# A helical minibinder against an ESAT-6-like protein

The target, an ESAT-6-like protein from a Lachnospiraceae bacterium: MNIIETNTETMKTDTGTISGYISNLRNASKAIEGIIGTLSGSWEGEAATTYETRLKNDVTKLNELIDAISELNQGTQTAGTRYEQCENNVADIISSINV

The starting binder, 94 residues long: DEEEEAEFFRELIGEIIDYFLEKRIAYIRKILKKISPDDDDDDDDDGRFAKDTDEVKDLLEETLSLYQELMAILFEVYKIIERRLEIREEEEED

Here is the predicted structure of the unmutated complex.
């Protein structure tokens, strides 16, 4: 009983911590994108073009990762209502992931 | 299975740190070395690749700091996911 309530409160605390990290990750990704824009006006040449291309691709991949973490985190917040149907149906839940 | 999904994200974050962010940090450091040494650049023709070398250097150093911040934050998320996996394993061993 206390263990179950402790896990629920731990999940809510982790969700808040991860939400703060998500915000920080988004801010850093946006800052990198802004720097790329500023550099394109200050730095020219083959090295500058390669740098911009690579870092723009990086920002895209980072934003996709951040979105995925955000979706996982929101699922945990929604699961703050207890979700104990998995006790008897763990195999069914595992099977649904294969979709 | 939430356990498999969490393991997927843990592995994904680890790959981002090891193959992505660390390699980009090394890449940016190499560029900074090429821009920073100005021992022989007292001539009047320097700066054609960087119109404002000090500005570009500052922006690249800021980018490096942001990548290091991303790594640190992602590692913290990685640790939270790992702890959640450990808790779930205990619950399933009933």
């Amino acid at each position: 009983m206390n263990i179950i309530e402790t896990n629920t409160e731990t999940m809510k605390t982790d969700t808040g911590t991860i939400s703060g990290y998500i915000s920080n990750l988004r801010n850093a990704s946006k800052a990198i994108e802004g720097i790329i824009g500023t550099l394109s006006g200050s730095w020219e040449g083959e090295a500058a073009t390669t740098y911009e291309t690579r870092l723009k691709n990086d920002v895209t991949k980072l934003n996709e990762l951040i979105d995925a973490i955000s979706e996982l985190n929101q699922g945990t917040q929604t699961a703050g209502t207890r979700y104990e149907q998995c006790e008897n149906n763990v195999a069914d839940i595992i099977s649904s992931i294969n979709v | 299975d939430e356990e498999e999904e969490a393991e997927f994200f843990r592995e994904l974050i680890g790959e981002i740190i090891d193959y992505f962010l660390e390699k980009r940090i090394a890449y940016i450091r190499k560029i900074l070395k090429k821009i920073s040494p100005d021992d022989d650049d007292d001539d009047d023709d320097d700066g054609r690749f960087a119109k404002d070398t000090d500005e570009v250097k500052d922006l690249l150093e800021e980018t490096l700091s942001l990548y290091q911040e991303l790594m640190a934050i992602l590692f913290e998320v990685y640790k939270i996911i790992e702890r959640r996996l450990e808790i779930r394993e205990e619950e399933e061993e009933d």

The site runs along the target's helices, where leucines and isoleucines lie among aromatic residues (Tyr21, Tyr51) and charged ones (Asp14, Arg54, Asp58). A target loop adds Trp43. The binder lays two helices against this surface.

All structures and binding effects here are inferred by computation, not measured. Each mutant is made from, and compared with, the incumbent, the best design so far.

## Helix 1 and the C-terminal part of helix 2

The sequence containing L21N, in helix 1, is predicted to bind with unchanged tightness. Leucine only grazes target Leu62, so little is lost when asparagine makes no lasting contact. A tie leaves the incumbent in place.

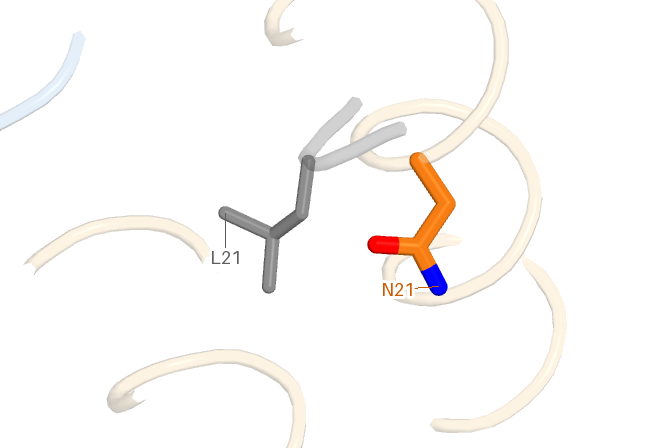
L21N, with the old binder laid onto the new pose: the old side chain is gray, the new one orange, and target residues, blue in close-ups, are too distant to be drawn. The close-ups each come from a single predicted structure, whose polar contacts are dashed; a bond that most other predictions lack is treated as absent in the text.

Relative to the incumbent, E4M seems to leave modelled complex formation unaffected. Near the start of helix 1, neither glutamate nor methionine steadily touches the target, so the added hydrophobic surface has no partner.

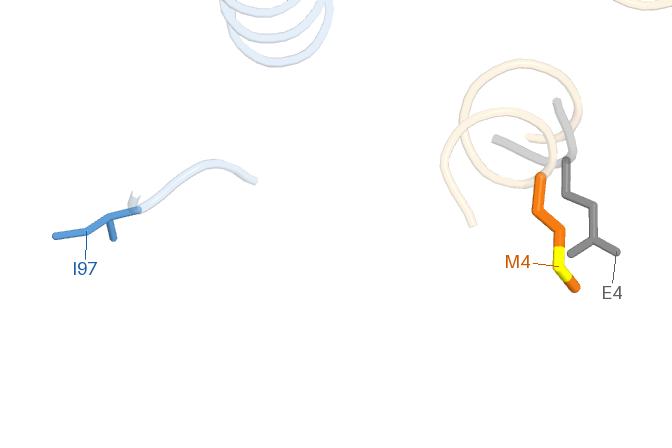
E4M with target Ile97.

The computed binding call for R84I, late in helix 2, is no change. Arginine forms a salt bridge with target Asp14 and a hydrogen bond to target Thr76, whereas isoleucine rests against both. Binder Ile81 and Ile87 also gain contacts, so packing may compensate for the lost polar bonds.

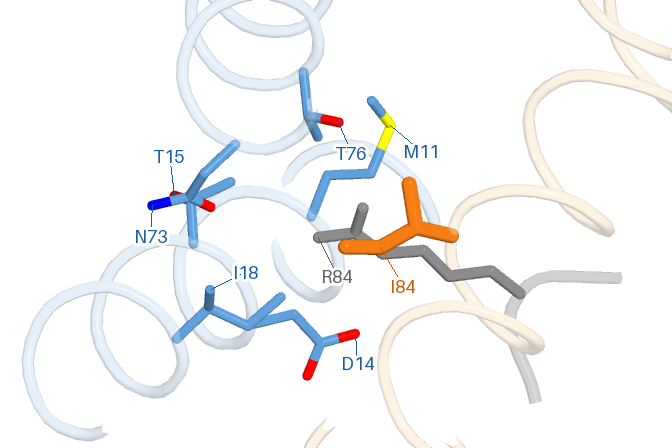
R84I with target Met11, Asp14, Ile18 and Thr76.

Next is E76A, in helix 2, and the mutant is expected to bind as tightly as the incumbent. Alanine meets target Tyr21 as glutamate does, suggesting that this contact needs no carboxylate.

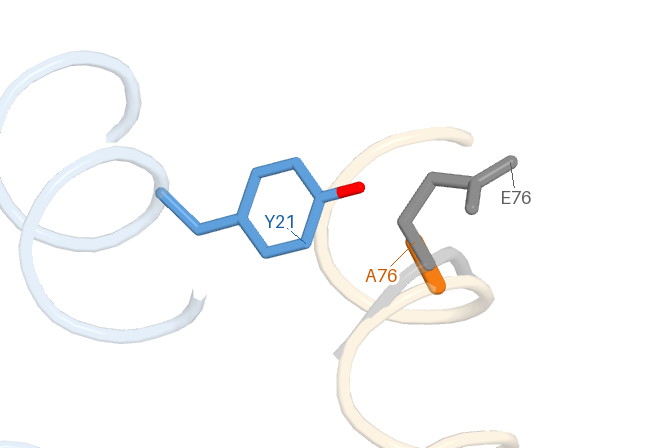
E76A with target Tyr21.

## The central face and its flanks

For R24V, L59D, L66P and L74A together, the predicted verdict is strongly unfavorable. The mutant cannot be placed reliably, so only the old contacts offer clues. In helix 1, binder Arg24 pairs with target Asp58. The helix 2 leucines cover a largely nonpolar target strip that includes Leu25, Ile32, Ile35 and Leu39. Burying aspartate, interrupting a helix with proline and shortening side chains could each hurt, but their effects cannot be separated.

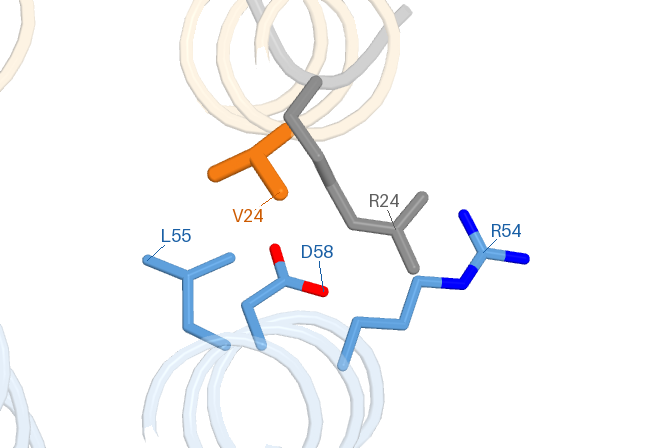
R24V, with the mutant laid onto the earlier design's pose, beside target Arg54, Leu55 and Asp58.

The sequence containing F49Q, at the start of helix 2, is predicted to bind about as tightly as before. Phenylalanine's backbone hydrogen-bonds to target Trp43 and Glu44, while glutamine merely brushes target Ser42 and Glu44. These bonds at the loop appear dispensable.

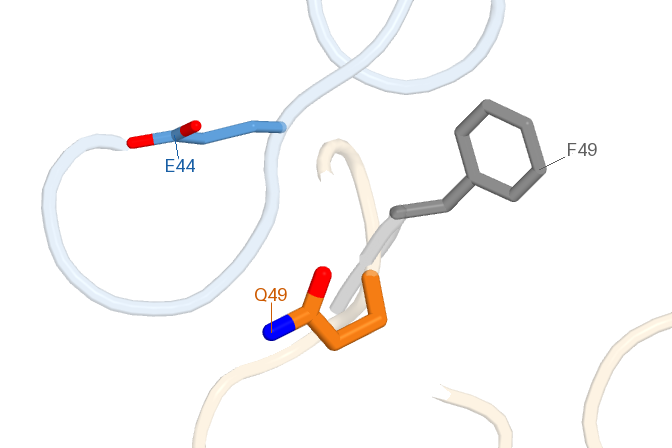
F49Q with target Glu44.

Relative to the incumbent, E2L, I16W, K34E and E91M together seem to favor complex formation in the model. In helix 1, binder Ile16 touches target Leu65, and the broader tryptophan also reaches target Lys61, Leu62 and Val90. Late in helix 2, binder Met91 trades a hydrogen bond to target Asn7 for packing against that residue and target Ile3. Binder positions 2 and 34 make no steady contact before or after. The indole's wider coverage is a plausible cause, though no mutant isolates it. All four substitutions pass into the new incumbent.

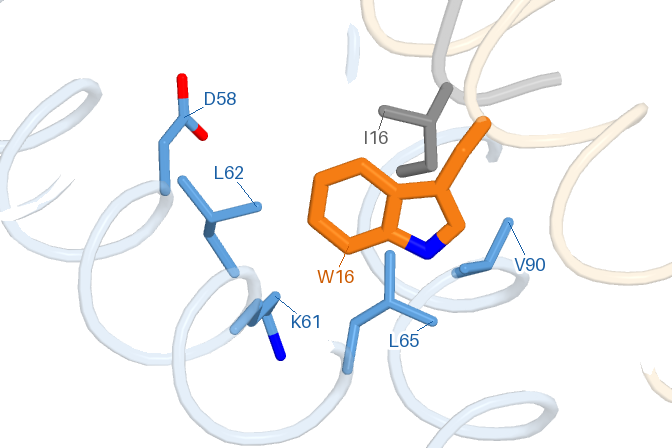
I16W with target Lys61, Leu62, Leu65 and Val90.

The computed call for Y67N, midway along helix 2, is a loss. Tyrosine lies against target Ile32 and Leu55 while hydrogen-bonding to target Asp58. Asparagine scarcely reaches Ile32, and the bond from binder Thr63 to target Tyr51 also disappears. A short amide probably cannot both cover the nonpolar patch and reach the carboxylate.

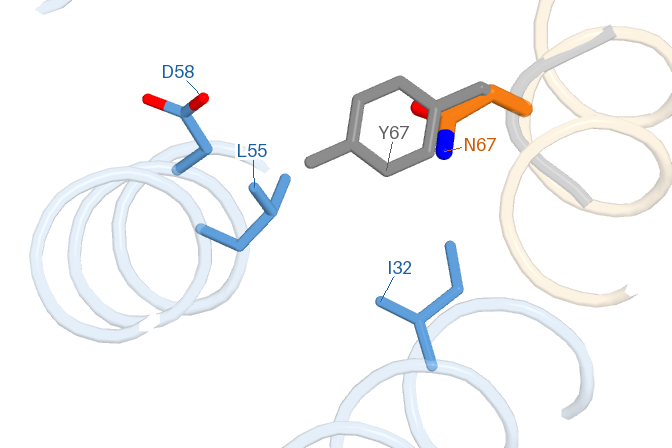
Y67N with target Ile32, Leu55 and Asp58.

## The interface near the binder's termini

With I87M, late in helix 2, the mutant is expected to be as tight a binder as the incumbent. Isoleucine only skims target Asn7, and the more flexible methionine finds no stable partner.

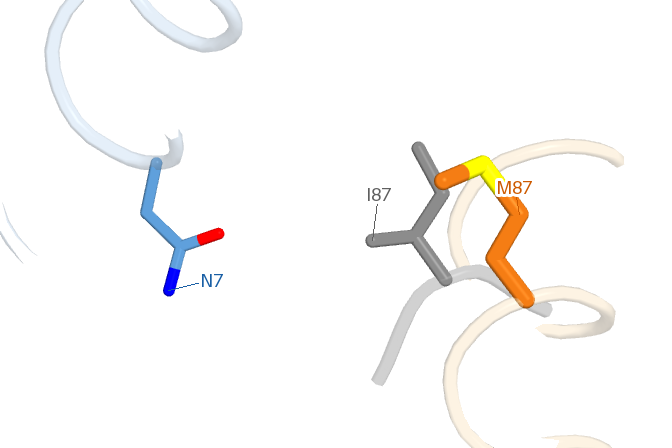
I87M with target Asn7.

For F8R, early in helix 1, the predicted verdict is neutral. Phenylalanine contacts target Tyr83 and Glu87. Arginine keeps the Tyr83 contact, and new packing by binder Phe9 and Leu12 may make up the difference.

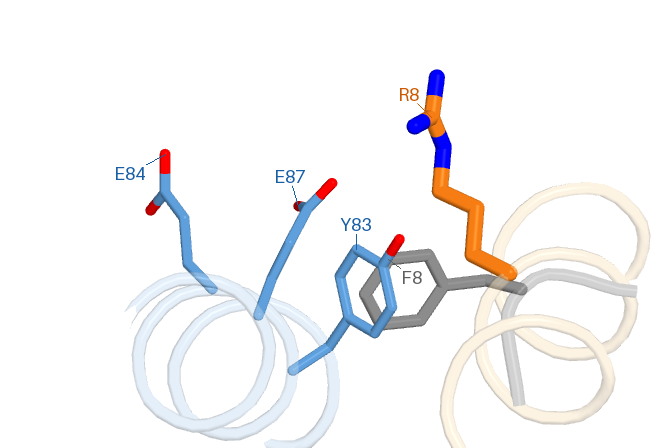
F8R with target Tyr83, Glu84 and Glu87.

## Around target Tyr51 and Asp58

The sequence containing R24H, F49K, L60M and T63F is predicted to bind far more loosely. Binder His24 replaces the salt bridge to target Asp58 with hydrogen bonds to target Tyr51 and Asp58, and binder Lys49 loses touch with target Glu44. In helix 2, binder Met60 shifts from target Tyr51 to Leu39. Binder Phe63 gains nonpolar contacts but gives up threonine's hydrogen bond to target Tyr51, and binder Tyr67 loses its bond to target Asp58. The added packing apparently cannot repay the disrupted polar pairings, although no single substitution can be blamed.

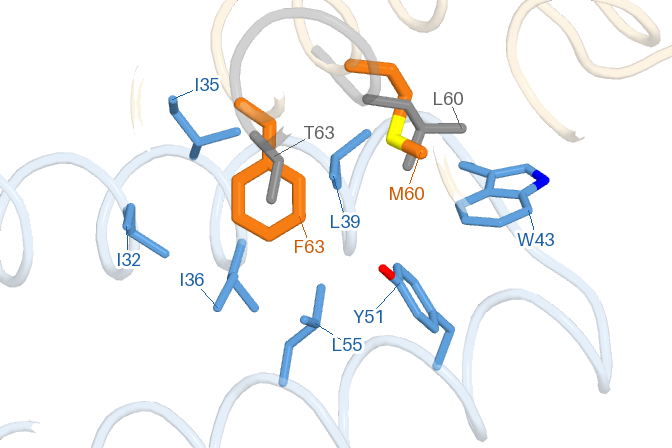
T63F and L60M with target Ile32, Ile35, Leu39, Tyr51 and Leu55.

Relative to the incumbent, W16R, F20I, A50L and Y67W seem to strongly disfavor modelled complex formation. In helix 1, binder Arg16 retains only target Leu65, and binder Ile20 loses target Asp58 and Ile93. In helix 2, binder Leu50 gains target Trp43. Binder Trp67 still touches target Ile32 and Asp58 but forms no hydrogen bond, and binder Thr63 loses its bond to target Tyr51. Thinner packing and lost bonds may both contribute.

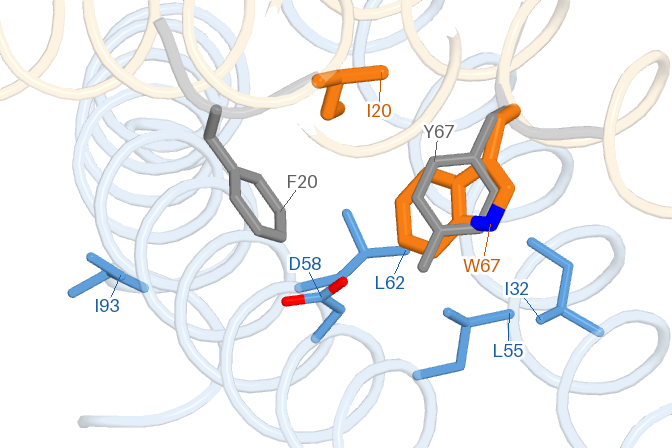
Y67W and F20I with target Ile32, Leu55, Asp58 and Ile93.

## Beside target Leu72

The computed call for F9T, early in helix 1, is a gain. Phenylalanine contacts target Ala68, Ile69, Leu72 and Tyr83, of which threonine keeps Ile69 and Leu72. However, binder Leu2 now meets target Gly75, binder Ala6 meets target Leu72, and binder Tyr67 regains packing against target Asp58. The smaller side chain may let the helix settle closer. This mutant becomes the incumbent.

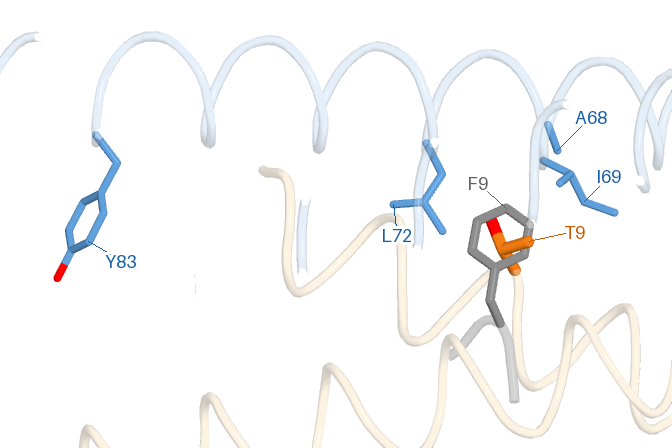
F9T with target Ala68, Ile69, Leu72 and Tyr83.

## Along the target from Asp14 to Asp58

With I28V, L60W, E76L and R83E, the mutant is expected to be a much looser binder than the incumbent. Binder Val28 loses a marginal contact with target Tyr51, while binder Leu76 keeps target Tyr21. Binder Trp60 reaches target Trp43 as well as Tyr51, but may crowd its neighbors, since binder Ile31 leaves target Trp43 and binder Val56 leaves target Leu39. Charge reversal at binder position 83 removes a salt bridge to target Asp14. Either crowding or the lost ion pair could account for the result.

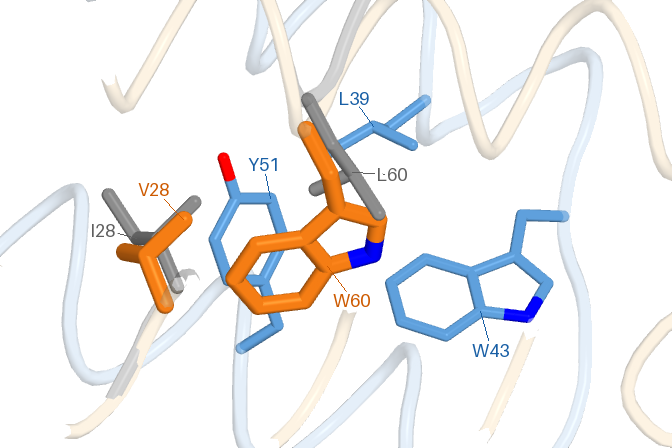
L60W and I28V with target Leu39, Trp43 and Tyr51.

For E5A, Y27Q, T63I and L70A, the predicted verdict is unfavorable. Binder Ala5 and Gln27 lose hydrogen bonds to the target backbone at Leu72 and Tyr51, respectively, along with most of their packing. Binder Ile63 swaps its bond to target Tyr51 for contact with target Ile35 and Leu55. Binder Ala70 no longer reaches target Ala28 and Leu62. The cost may be spread over several of these changes.

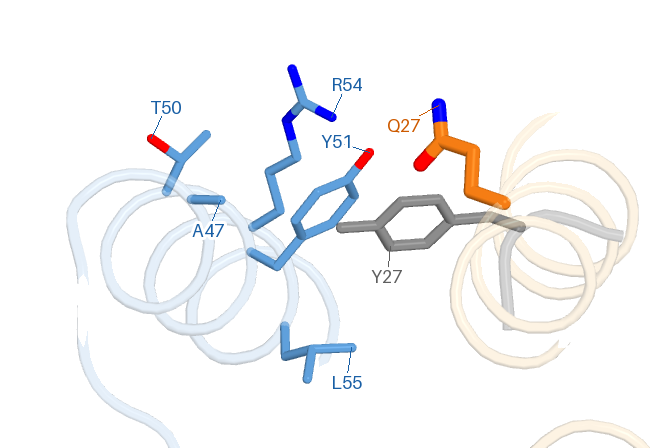
Y27Q with target Ala47, Tyr51 and Arg54.

The sequence containing V56F, E62D, I80Q and M91F, all in helix 2, is predicted to bind much more loosely. Binder Ile80 spans target Asp14, Thr17, Ile18 and Tyr21, whereas polar glutamine keeps only Ile18. Binder Phe56 exchanges target Ser42 for Tyr51, and its bulk may explain why binder Tyr27 loses its hydrogen bond there. The shorter binder Asp62 hardly reaches target Ile35, and binder Phe91 loses a faint contact with target Asn7. Their separate shares are unknown.

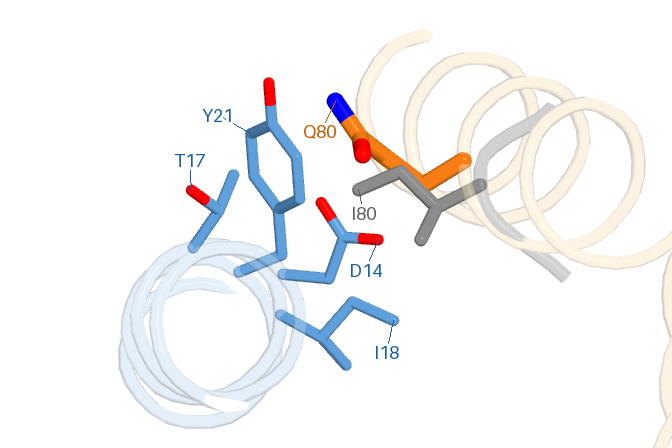
I80Q with target Asp14, Thr17, Ile18 and Tyr21.

Relative to the incumbent, R24T seems to disfavor complex formation in the model. Threonine hydrogen-bonds to target Asp58 and touches target Arg54 and Leu55, but cannot form arginine's salt bridge. Along helix 1, binder Phe20 loses target Asp58, binder Ile31 loses target Tyr51, and binder Tyr27 moves its hydrogen bond to the backbone of target Ala47. Arginine's charge and reach probably help seat this helix.

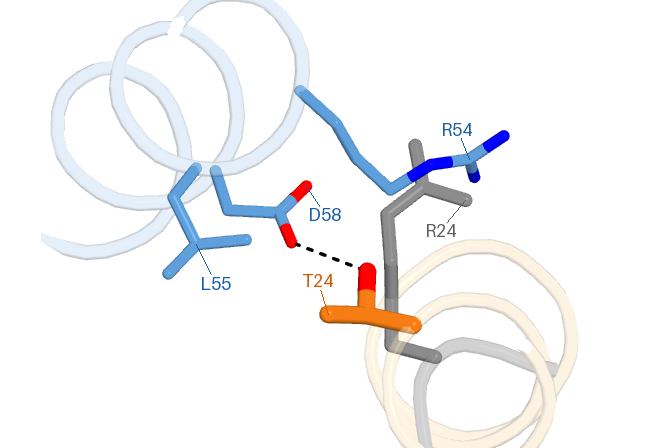
R24T with target Arg54, Leu55 and Asp58.

## The whole interface

The best design carries E2L, F9T, I16W, K34E and E91M. It is predicted to bind better than the starting design, and its interface is modelled with confidence.

Its sequence: DLEEEAEFTRELIGEWIDYFLEKRIAYIRKILKEISPDDDDDDDDDGRFAKDTDEVKDLLEETLSLYQELMAILFEVYKIIERRLEIREEMEED

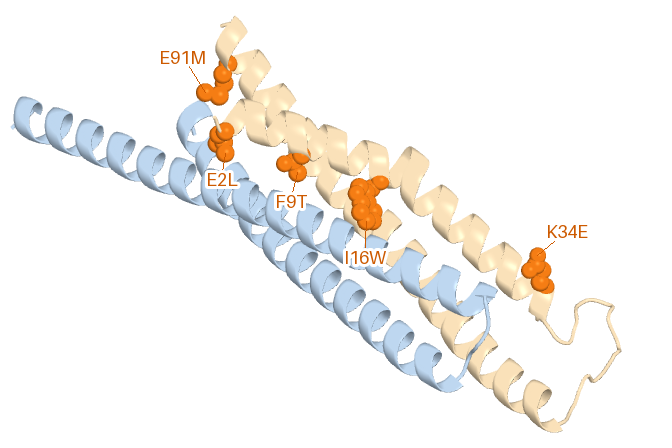
The final complex, with the target pale blue, the binder pale orange and side chains that differ from the start as orange spheres.

The predictions favor a long nonpolar face with well-placed polar partners. The clearest needs lie opposite target Asp58: a long cation at binder position 24, and a tyrosine at 67 that both packs and hydrogen-bonds. At binder position 9, compact threonine is preferred to phenylalanine.

Evidence from combined substitutions is less certain. On the binder, it favors a broad aromatic at 16, hydrogen-bonding Tyr27 and Thr63 facing target Tyr51, aliphatic side chains at 56, 59, 60, 66, 70, 74 and 80, and Arg83 facing target Asp14. Binder positions 4, 8, 21, 49, 76, 84 and 87 each tolerate the single substitution tried. The predictions argue against shrinking or charging the nonpolar face, putting proline within helix 2, adding large rings at 56 or 60, and trading the central polar bonds for extra bulk.